# Side-chain substitutions in a minibinder directed at the PpiC domain of SurA

The target was the PpiC domain of the chaperone SurA from Xanthomonas oryzae pv. oryzae: GSKYHLAHILIGLPEGATAEQIATGQKKVDGVKALIDKGELDFPAAAVRYSDSPNALEGGDLGWRSLDEIPNAFAQLIRDMKPGQVAGPLRGPSGFQLLKLME

The starting design was a minibinder of 92 residues: SLLSIAALRFVPEKPGTTAEDVLASFMMKLYKKFKKLASVAEFKALHDRLLERLERGEDEGGDVVITDENVEEVVENISPEDILNMIREAQQ

Predicted starting complex, target first:
């Protein structure tokens, strides 16, 4: 199947996060998305600065992925994305995520 | 002598590039080259310390000027001992 070059930013939430922690995380991920959308912060720099994922220092790079390697909710979204587009925030088990289609 | 975080100055040259973008690029290239020498957390701590200095304007006196156009050359000249020193400084 088709392969997509993806990157992501994770704004992590602890297991059993309180409503306050969830609200704080939502505000943080919304702020990061806004800076990226305005062009005030590029996606790799945002990943280095804000991402809680192990790949933060790699600019959030996930490499090339096929859609069957990705949760179904993200797979549907990716099909409709254009190269360079950033989607999210999306809530997942580990917190909030921003997803970029690199090409 | 060992390279210190105090020596580093981040200066964007290309239009639309910020000093924070240059710092992020620097950290990504350092991590790629030296990731076996320290943990992700230690590299992130170094990033955070350098970002704090940048936001306070404390890097303006640094004599090692890092730009979006020379970052690879600068990283090429950084030794493992330099990185370990800067990581240690970031922990203080």
């Amino acid at each position: 199947g088709s392969k997509y070059h993806l990157a992501h930013i994770l704004i992590g939430l602890p297991e059993g996060a309180t409503a306050e922690q969830i609200a704080t995380g939502q505000k943080k991920v919304d702020g990061v998305k806004a800076l990226i959308d305005k062009g005030e912060l590029d996606f790799p720099a945002a990943a280095v600065r804000y991402s809680d994922s192990p790949n933060a220092l790699e600019g959030g790079d996930l490499g090339w992925r096929s859609l069957d390697e990705i949760p179904n909710a993200f797979a549907q979204l990716i099909r409709d994305m254009k190269p360079g587009q950033v989607a999210g925030p999306l809530r997942g088990p580990s917190g909030f995520q921003l997803l970029k289609l690199m090409e | 002598s060992l390279l210190s975080i105090a020596a580093l100055r981040f200066v964007p040259e290309k239009p639309g590039t910020t000093a924070e973008d240059v710092l992020a690029s620097f950290m990504m290239k350092l991590y790629k080259k030296f990731k076996k020498l320290a943990s992700v957390a230690e590299f992130k701590a170094l990033h955070d310390r350098l970002l704090e200095r940048l936001e306070r304007g404390e890097d303006e006196g640094g004599d090692v000027v890092i730009t979006d156009e020379n970052v690879e050359e600068v990283v090429e000249n950084i030794s493992p001992e330099d990185i370990l020193n800067m990581i240690r400084e970031a922990q203080q």

The site on the target centred on a helical stretch bearing Pro44, Ala45, Val48 and Arg49. Loops flanked it, contributing Glu40, Leu41 and Asp42 on one side and Ser51, Pro54, Leu57, Glu58 and Gly59 on the other. The starting binder faced this mixed hydrophobic and charged surface with its first two helices.

All complexes described here were modelled, and the binding outcomes were predicted from them rather than measured. Each trial applied a substitution to the best design so far, termed the reference, and was judged against it.

## Trial 1: valine 40 to glutamate

Changing valine 40 to glutamate was predicted to be strongly detrimental to binding. Val40, in the binder's second helix, had only grazed Pro54 and Leu57 of the target, yet the variant could not be placed reliably on the site. A carboxylate beside these nonpolar residues may have lost hydration without gaining a partner. The starting design remained the reference.

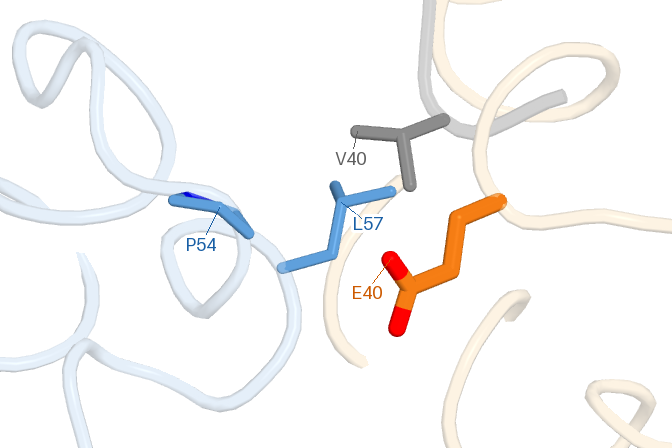
Valine 40 (gray) to glutamate (orange), with target residues Pro54 and Leu57 in blue. Dashes in these pictures mark polar contacts in a single prediction; the text goes by what most predictions agree on, which may be fewer bonds.

## Trial 2: phenylalanine 43 to tryptophan

Phenylalanine 43 to tryptophan seemed to diminish the computed affinity sharply. Phe43 of the second helix had rested against the target's Leu57, whereas the variant yielded no dependable complex and was discarded. Both side chains are aromatic, so the greater bulk of the indole was a plausible cause.

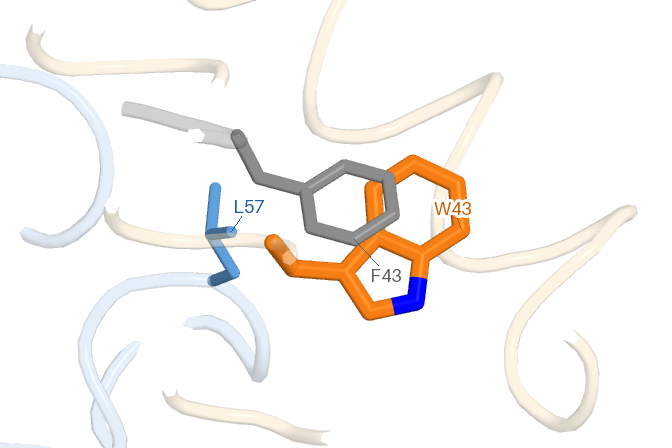
Phenylalanine 43 to tryptophan, beside the target's Leu57.

## Trial 3: alanine 24 to leucine

The alanine 24 to leucine variant showed greatly reduced binding in the prediction. Ala24, in the first helix, had sat against Ala45 and Val48 of the target helix, and with leucine no convincing bound arrangement emerged. The helices probably approached closely enough here to admit a methyl group but not a long, branched side chain. Alanine was kept.

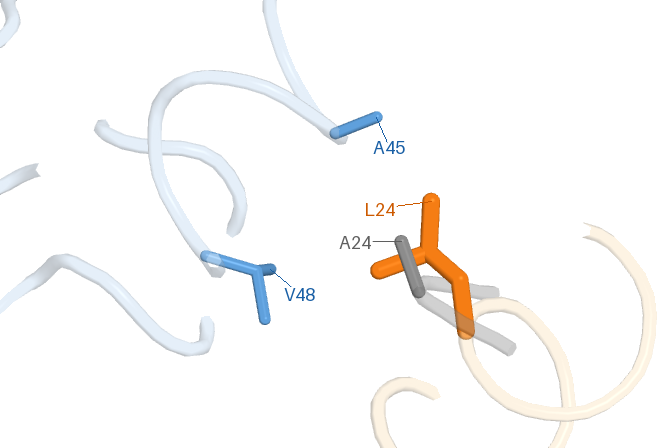
Alanine 24 to leucine, facing Ala45 and Val48 of the target.

## Trial 4: valine 40 to methionine

The valine 40 to methionine variant was expected to bind far more weakly than the reference. Where valine had brushed the target's Pro54 and Leu57, the longer methionine made fuller contact with Leu57. The contacts therefore did not explain the loss, although they showed that added hydrophobic contact need not improve a design. The substitution was not retained.

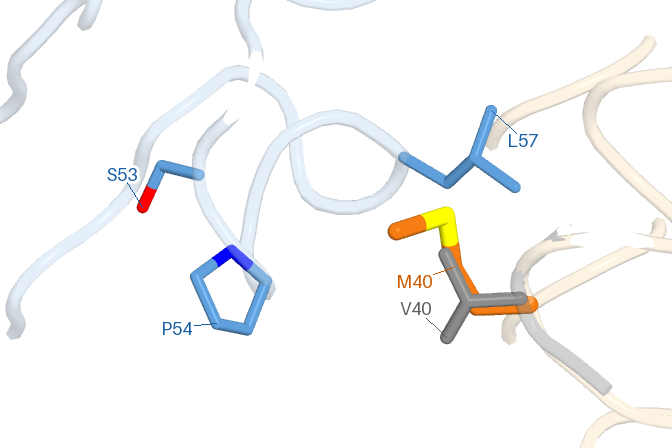
Valine 40 to methionine, near target residues Ser53, Pro54 and Leu57.

## Trial 5: leucine 51 to methionine

In the leucine 51 to methionine variant, predicted recognition of the target was essentially intact. Leu51 of the second helix had lain against the target's Arg49, and methionine did the same. Arginine offers an aliphatic stem as well as a charge, and either nonpolar side chain could apparently cover it. With no clear gain, the reference kept leucine.

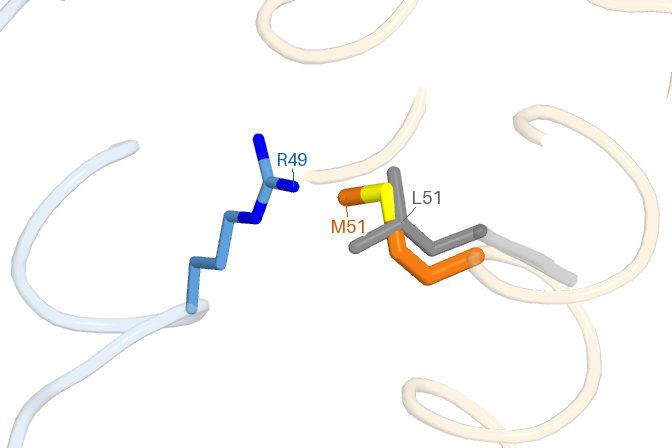
Leucine 51 to methionine, alongside the target's Arg49.

## Trial 6: glutamate 55 to tyrosine

The binder was altered by changing glutamate 55 to tyrosine, and its modelled grip was thereby greatly loosened. Glu55 of the second helix had formed a salt bridge with the target's Arg49. The variant had no well-defined binding mode and was set aside, which suggested that a neutral aromatic ring could not stand in for the charge pair.

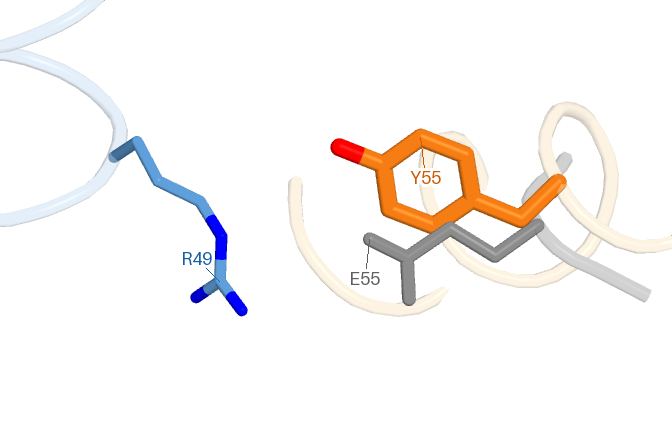
Glutamate 55 to tyrosine, with Arg49 of the target.

## Trial 7: lysine 44 to glutamate

Lysine 44 to glutamate was likely, by the prediction, to be highly detrimental to binding. Lys44 of the second helix had made a hydrogen bond to the backbone of the target's Ser51, and the variant could not be positioned with confidence. Glutamate is shorter, opposite in charge and unable to donate to a backbone carbonyl, any of which may have contributed. Lysine stayed in place.

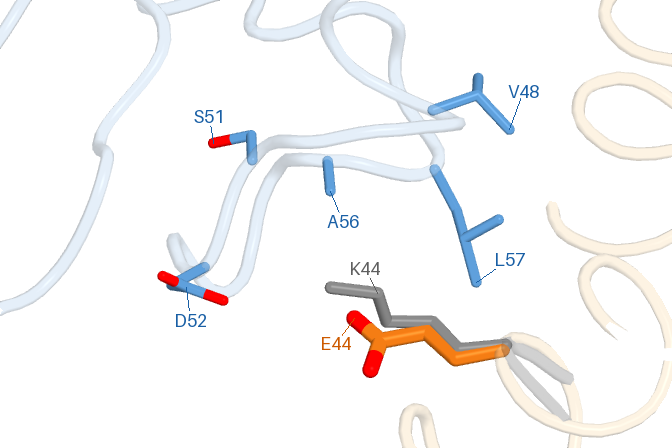
Lysine 44 to glutamate, superimposed on the reference pose, with target residues Val48, Ser51, Asp52, Ala56 and Leu57.

## Trial 8: aspartate 63 to asparagine

Aspartate 63 to asparagine seemed to enhance the computed affinity greatly. The position lay in a binder loop, and neither residue touched the target consistently. New contacts appeared instead on the first helix: Glu20 met the target's Leu41 and formed a salt bridge with its Arg49, while the binder's Asp21 gained a hydrogen bond to the backbone of target Asp42.

Removing a negative charge from the loop may have adjusted the binder's fold or its seating, but the contacts did not reveal how. This variant became the reference.

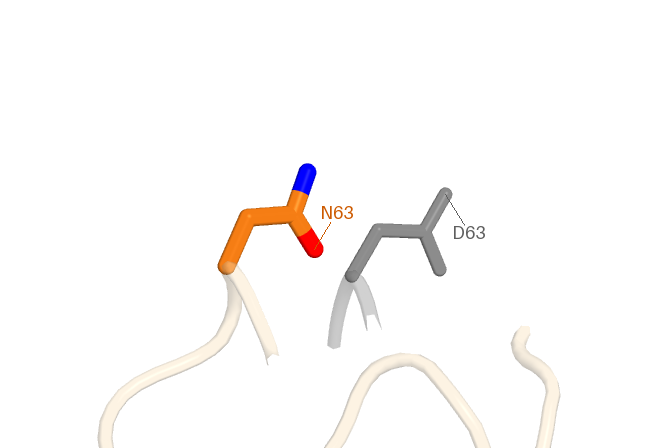
Aspartate 63 to asparagine, with no target residue near enough to be drawn.

## Trial 9: valine 40 to glutamate

The valine 40 to glutamate variant, now built on the Asn63 reference, showed much reduced binding in the model. Valine had made only glancing contact with the target's Leu57, and glutamate again left the complex undetermined. The repetition suggested a local intolerance of the acid that the loop substitution did not offset. Valine was retained.

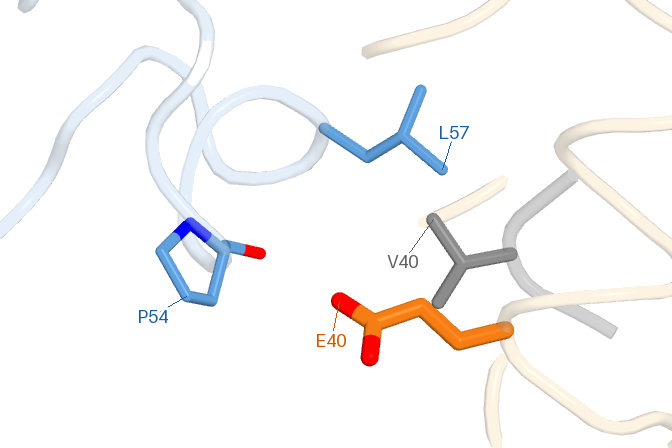
Valine 40 to glutamate, near the target's Pro54 and Leu57.

## Trial 10: glutamate 20 to leucine

The glutamate 20 to leucine variant was predicted to bind much more weakly than the reference. Glu20 had touched the target's Leu41 and paired with its Arg49, whereas leucine merely lay against the arginine. The binder's Asp21 also lost its hydrogen bond and packing with target Asp42. A new contact between binder Met27 and target Leu57 apparently could not make up for these losses, and the reference stood.

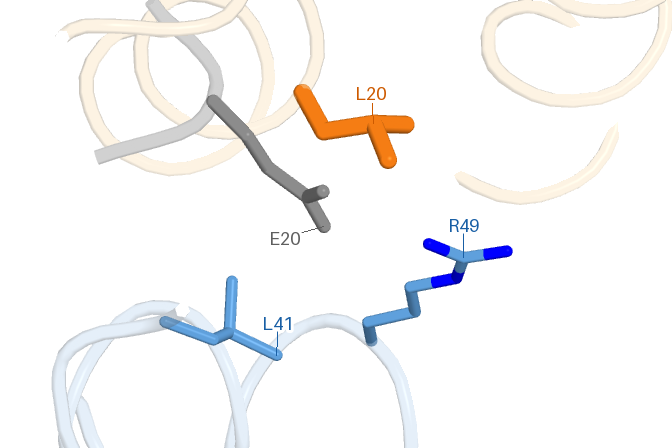
Glutamate 20 to leucine, with Leu41 and Arg49 of the target.

## Trial 11: histidine 47 to arginine

In the histidine 47 to arginine variant, modelled recognition of the target was far poorer. His47 of the second helix had rested on the target's Val48 and Arg49. Arginine kept the Val48 contact and added a hydrogen bond to that residue's backbone, but exchanged Arg49 for Leu57.

Elsewhere, binder Met27 reached target Leu57, and binder Lys44 bonded to the backbone of target Ser53. However, binder Glu20 lost the target's Leu41 and traded its Arg49 salt bridge for simple contact, and binder Asp21 lost its hydrogen bond to target Asp42. A long cation near the target's arginine may thus have shifted the whole interface. Histidine was kept.

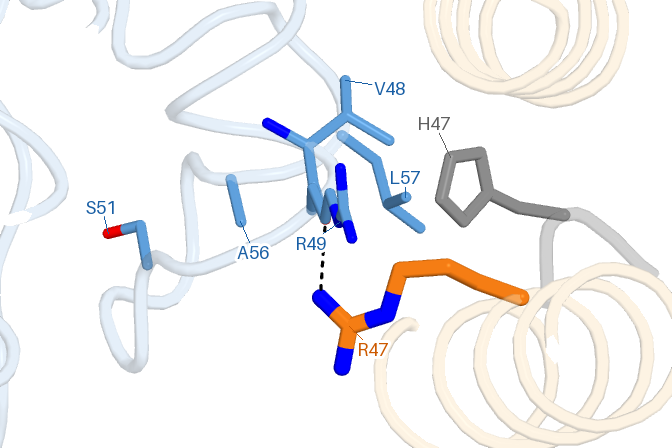
Histidine 47 to arginine, among target residues Val48, Arg49, Ser51, Ala56 and Leu57.

## Trial 12: methionine 28 to glycine

Changing methionine 28 to glycine severely loosened the binder's predicted grip. Met28 of the first helix had spanned the target's Pro44, Val48 and Gly59, and without it no reliable complex was obtained. Glycine removes the side chain and also tends to destabilise helices, so either effect could have been responsible. The variant was dropped.

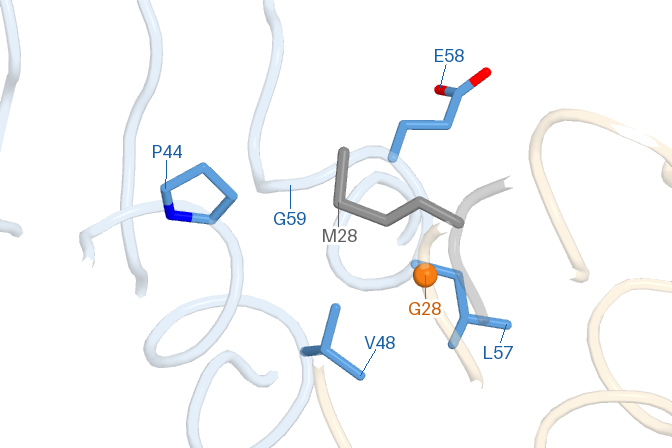
Methionine 28 to glycine, with the target's Pro44, Val48, Leu57, Glu58 and Gly59.

## Trial 13: aspartate 21 to glutamate

Aspartate 21 to glutamate was predicted to be beneficial for binding relative to the reference. At this first-helix position, both residues lay against the target's Asp42 and hydrogen-bonded to its backbone, despite the nearness of like charges. The unchanged contacts did not explain the gain, though the extra methylene may have allowed a less strained bond. The variant, carrying Glu21 and Asn63, became the reference.

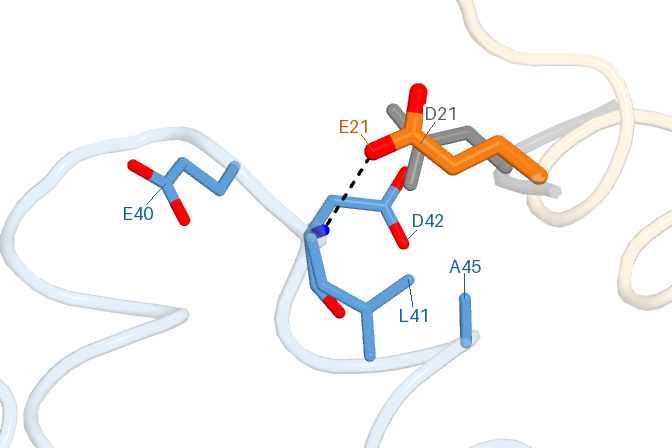
Aspartate 21 to glutamate, beside target residues Glu40, Leu41, Asp42 and Ala45.

## Trial 14: glutamate 21 to tyrosine

Glutamate 21 to tyrosine seemed to diminish the modelled affinity drastically. Glutamate had bonded to the backbone of the target's Asp42 while lying near its charge. Tyrosine would have relieved that repulsion, yet the variant found no credible position on the target. The fit of a slender polar side chain probably mattered more than the charge mismatch, and Glu21 was retained.

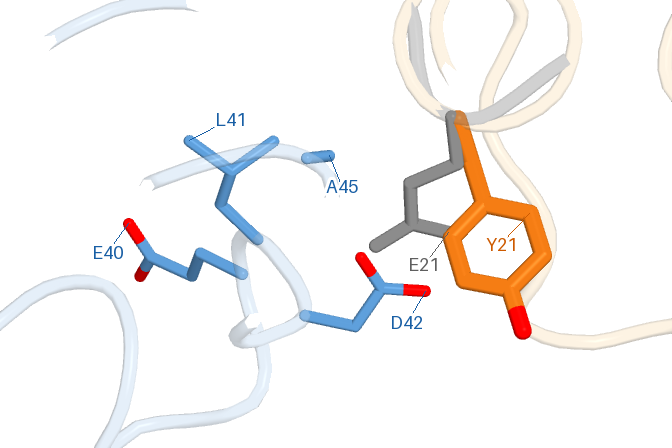
Glutamate 21 to tyrosine, overlaid on the reference pose, with the target's Glu40, Leu41, Asp42 and Ala45.

## Trial 15: methionine 27 to tyrosine

The methionine 27 to tyrosine variant showed greatly reduced computed binding. Met27 of the first helix had only skimmed the target's Leu57, so lost contact hardly explained why the variant gave no trustworthy complex. A rigid ring may have crowded either the interface or the binder's own helices. The reference was unchanged.

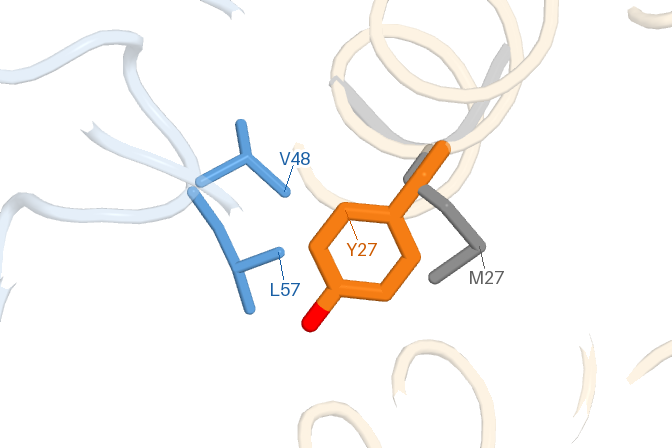
Methionine 27 to tyrosine, superimposed on the reference pose, with target residues Val48 and Leu57.

## Trial 16: glutamate 20 to aspartate

The glutamate 20 to aspartate variant was expected to bind more weakly than the reference. Aspartate preserved the contact with the target's Leu41 and the salt bridge with its Arg49, and binder Glu21 gained contact with target Leu41 and Ala45. No lost interaction accounted for the decline, although the shorter acid may have reached the arginine with poorer geometry. Glutamate was kept.

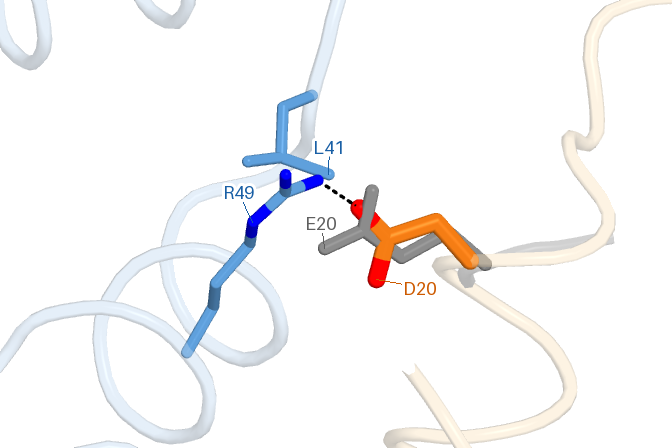
Glutamate 20 to aspartate, next to the target's Leu41 and Arg49.

## Trial 17: glutamate 20 to isoleucine

In the glutamate 20 to isoleucine variant, predicted recognition of the target was poorer. Isoleucine gave up the salt bridge and made only faint contact with the target's Leu41 and Arg49, and it was not adopted. Together with leucine and aspartate, it suggested that both charge and reach mattered here. Leucine may have cost more because it also disturbed the neighbouring backbone hydrogen bond, although it was tested on an earlier reference.

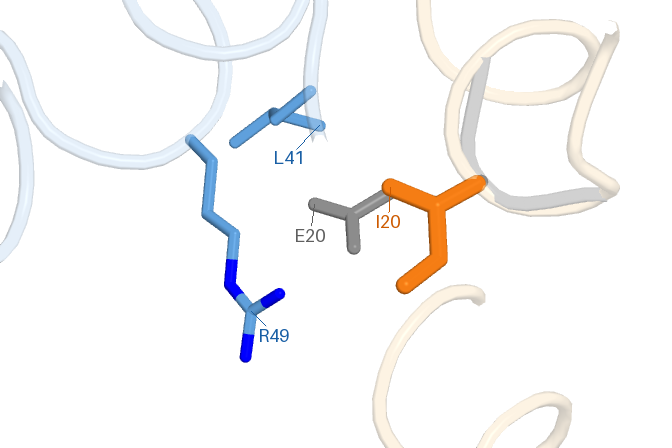
Glutamate 20 to isoleucine, with target residues Leu41 and Arg49.

## Trial 18: methionine 28 to alanine

The binder was altered by changing methionine 28 to alanine, and its computed grip was thereby much loosened. In this reference, Met28 had covered the target's Pro44, Val48, Glu58 and Gly59. The variant could not be seated reliably and was rejected. Because alanine favours helices yet fared like glycine, loss of the long side chain was the likelier explanation for both.

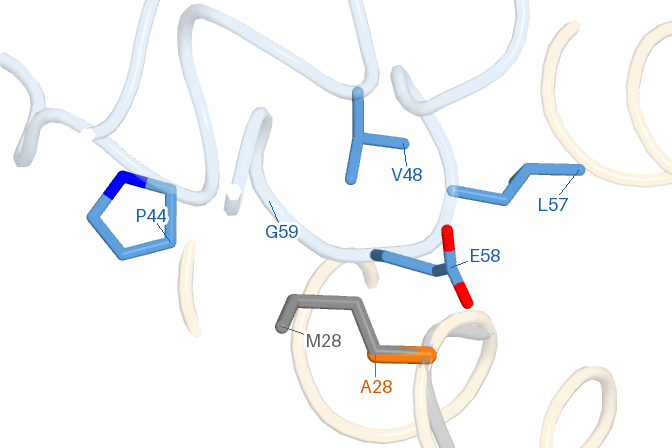
Methionine 28 to alanine, overlaid on the reference pose, with the target's Pro44, Val48, Leu57, Glu58 and Gly59.

## The final design and the preferences of the site

The best design carried aspartate 63 to asparagine and aspartate 21 to glutamate. Its interface was modelled with confidence, and it was predicted to bind far better than the starting design.

Its sequence was: SLLSIAALRFVPEKPGTTAEEVLASFMMKLYKKFKKLASVAEFKALHDRLLERLERGEDEGGNVVITDENVEEVVENISPEDILNMIREAQQ

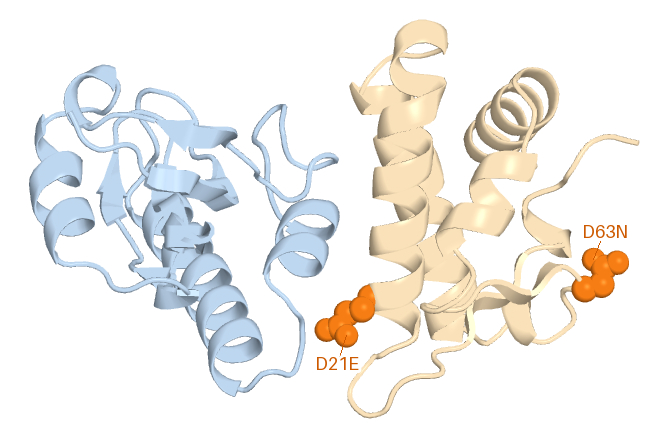
The final complex, with the target in pale blue, the binder in pale orange and the substituted Glu21 and Asn63 side chains as orange spheres.

The predictions favoured a closely fitted hydrophobic centre. On the binder, this meant a small residue at position 24 against the target's Ala45 and Val48, and a long nonpolar one at position 28 across the target's Pro44, Val48, Glu58 and Gly59. The binder's Phe43 and its untested Tyr31 covered target Leu57, while binder His47 lay over target Val48 and Arg49.

Around that centre, they favoured polar side chains of suitable reach. The target's Arg49 was paired with binder glutamates 20 and 55 and flanked by leucine or methionine at position 51. The binder's Glu21 bonded to the target backbone at Asp42, and its Lys44, which had begun at target Ser51, finally bonded to the backbone of target Val48 and touched Leu57. Away from the interface, asparagine was preferred to aspartate at binder position 63.

The predictions disfavoured the bulkier residues tried at binder positions 24, 27, 40 and 43, truncation of Met28, glutamate at 40 or 44, arginine at 47, and shortening of Glu20. Every uncharged replacement tried for glutamates 20, 21 and 55 likewise weakened the modelled binding.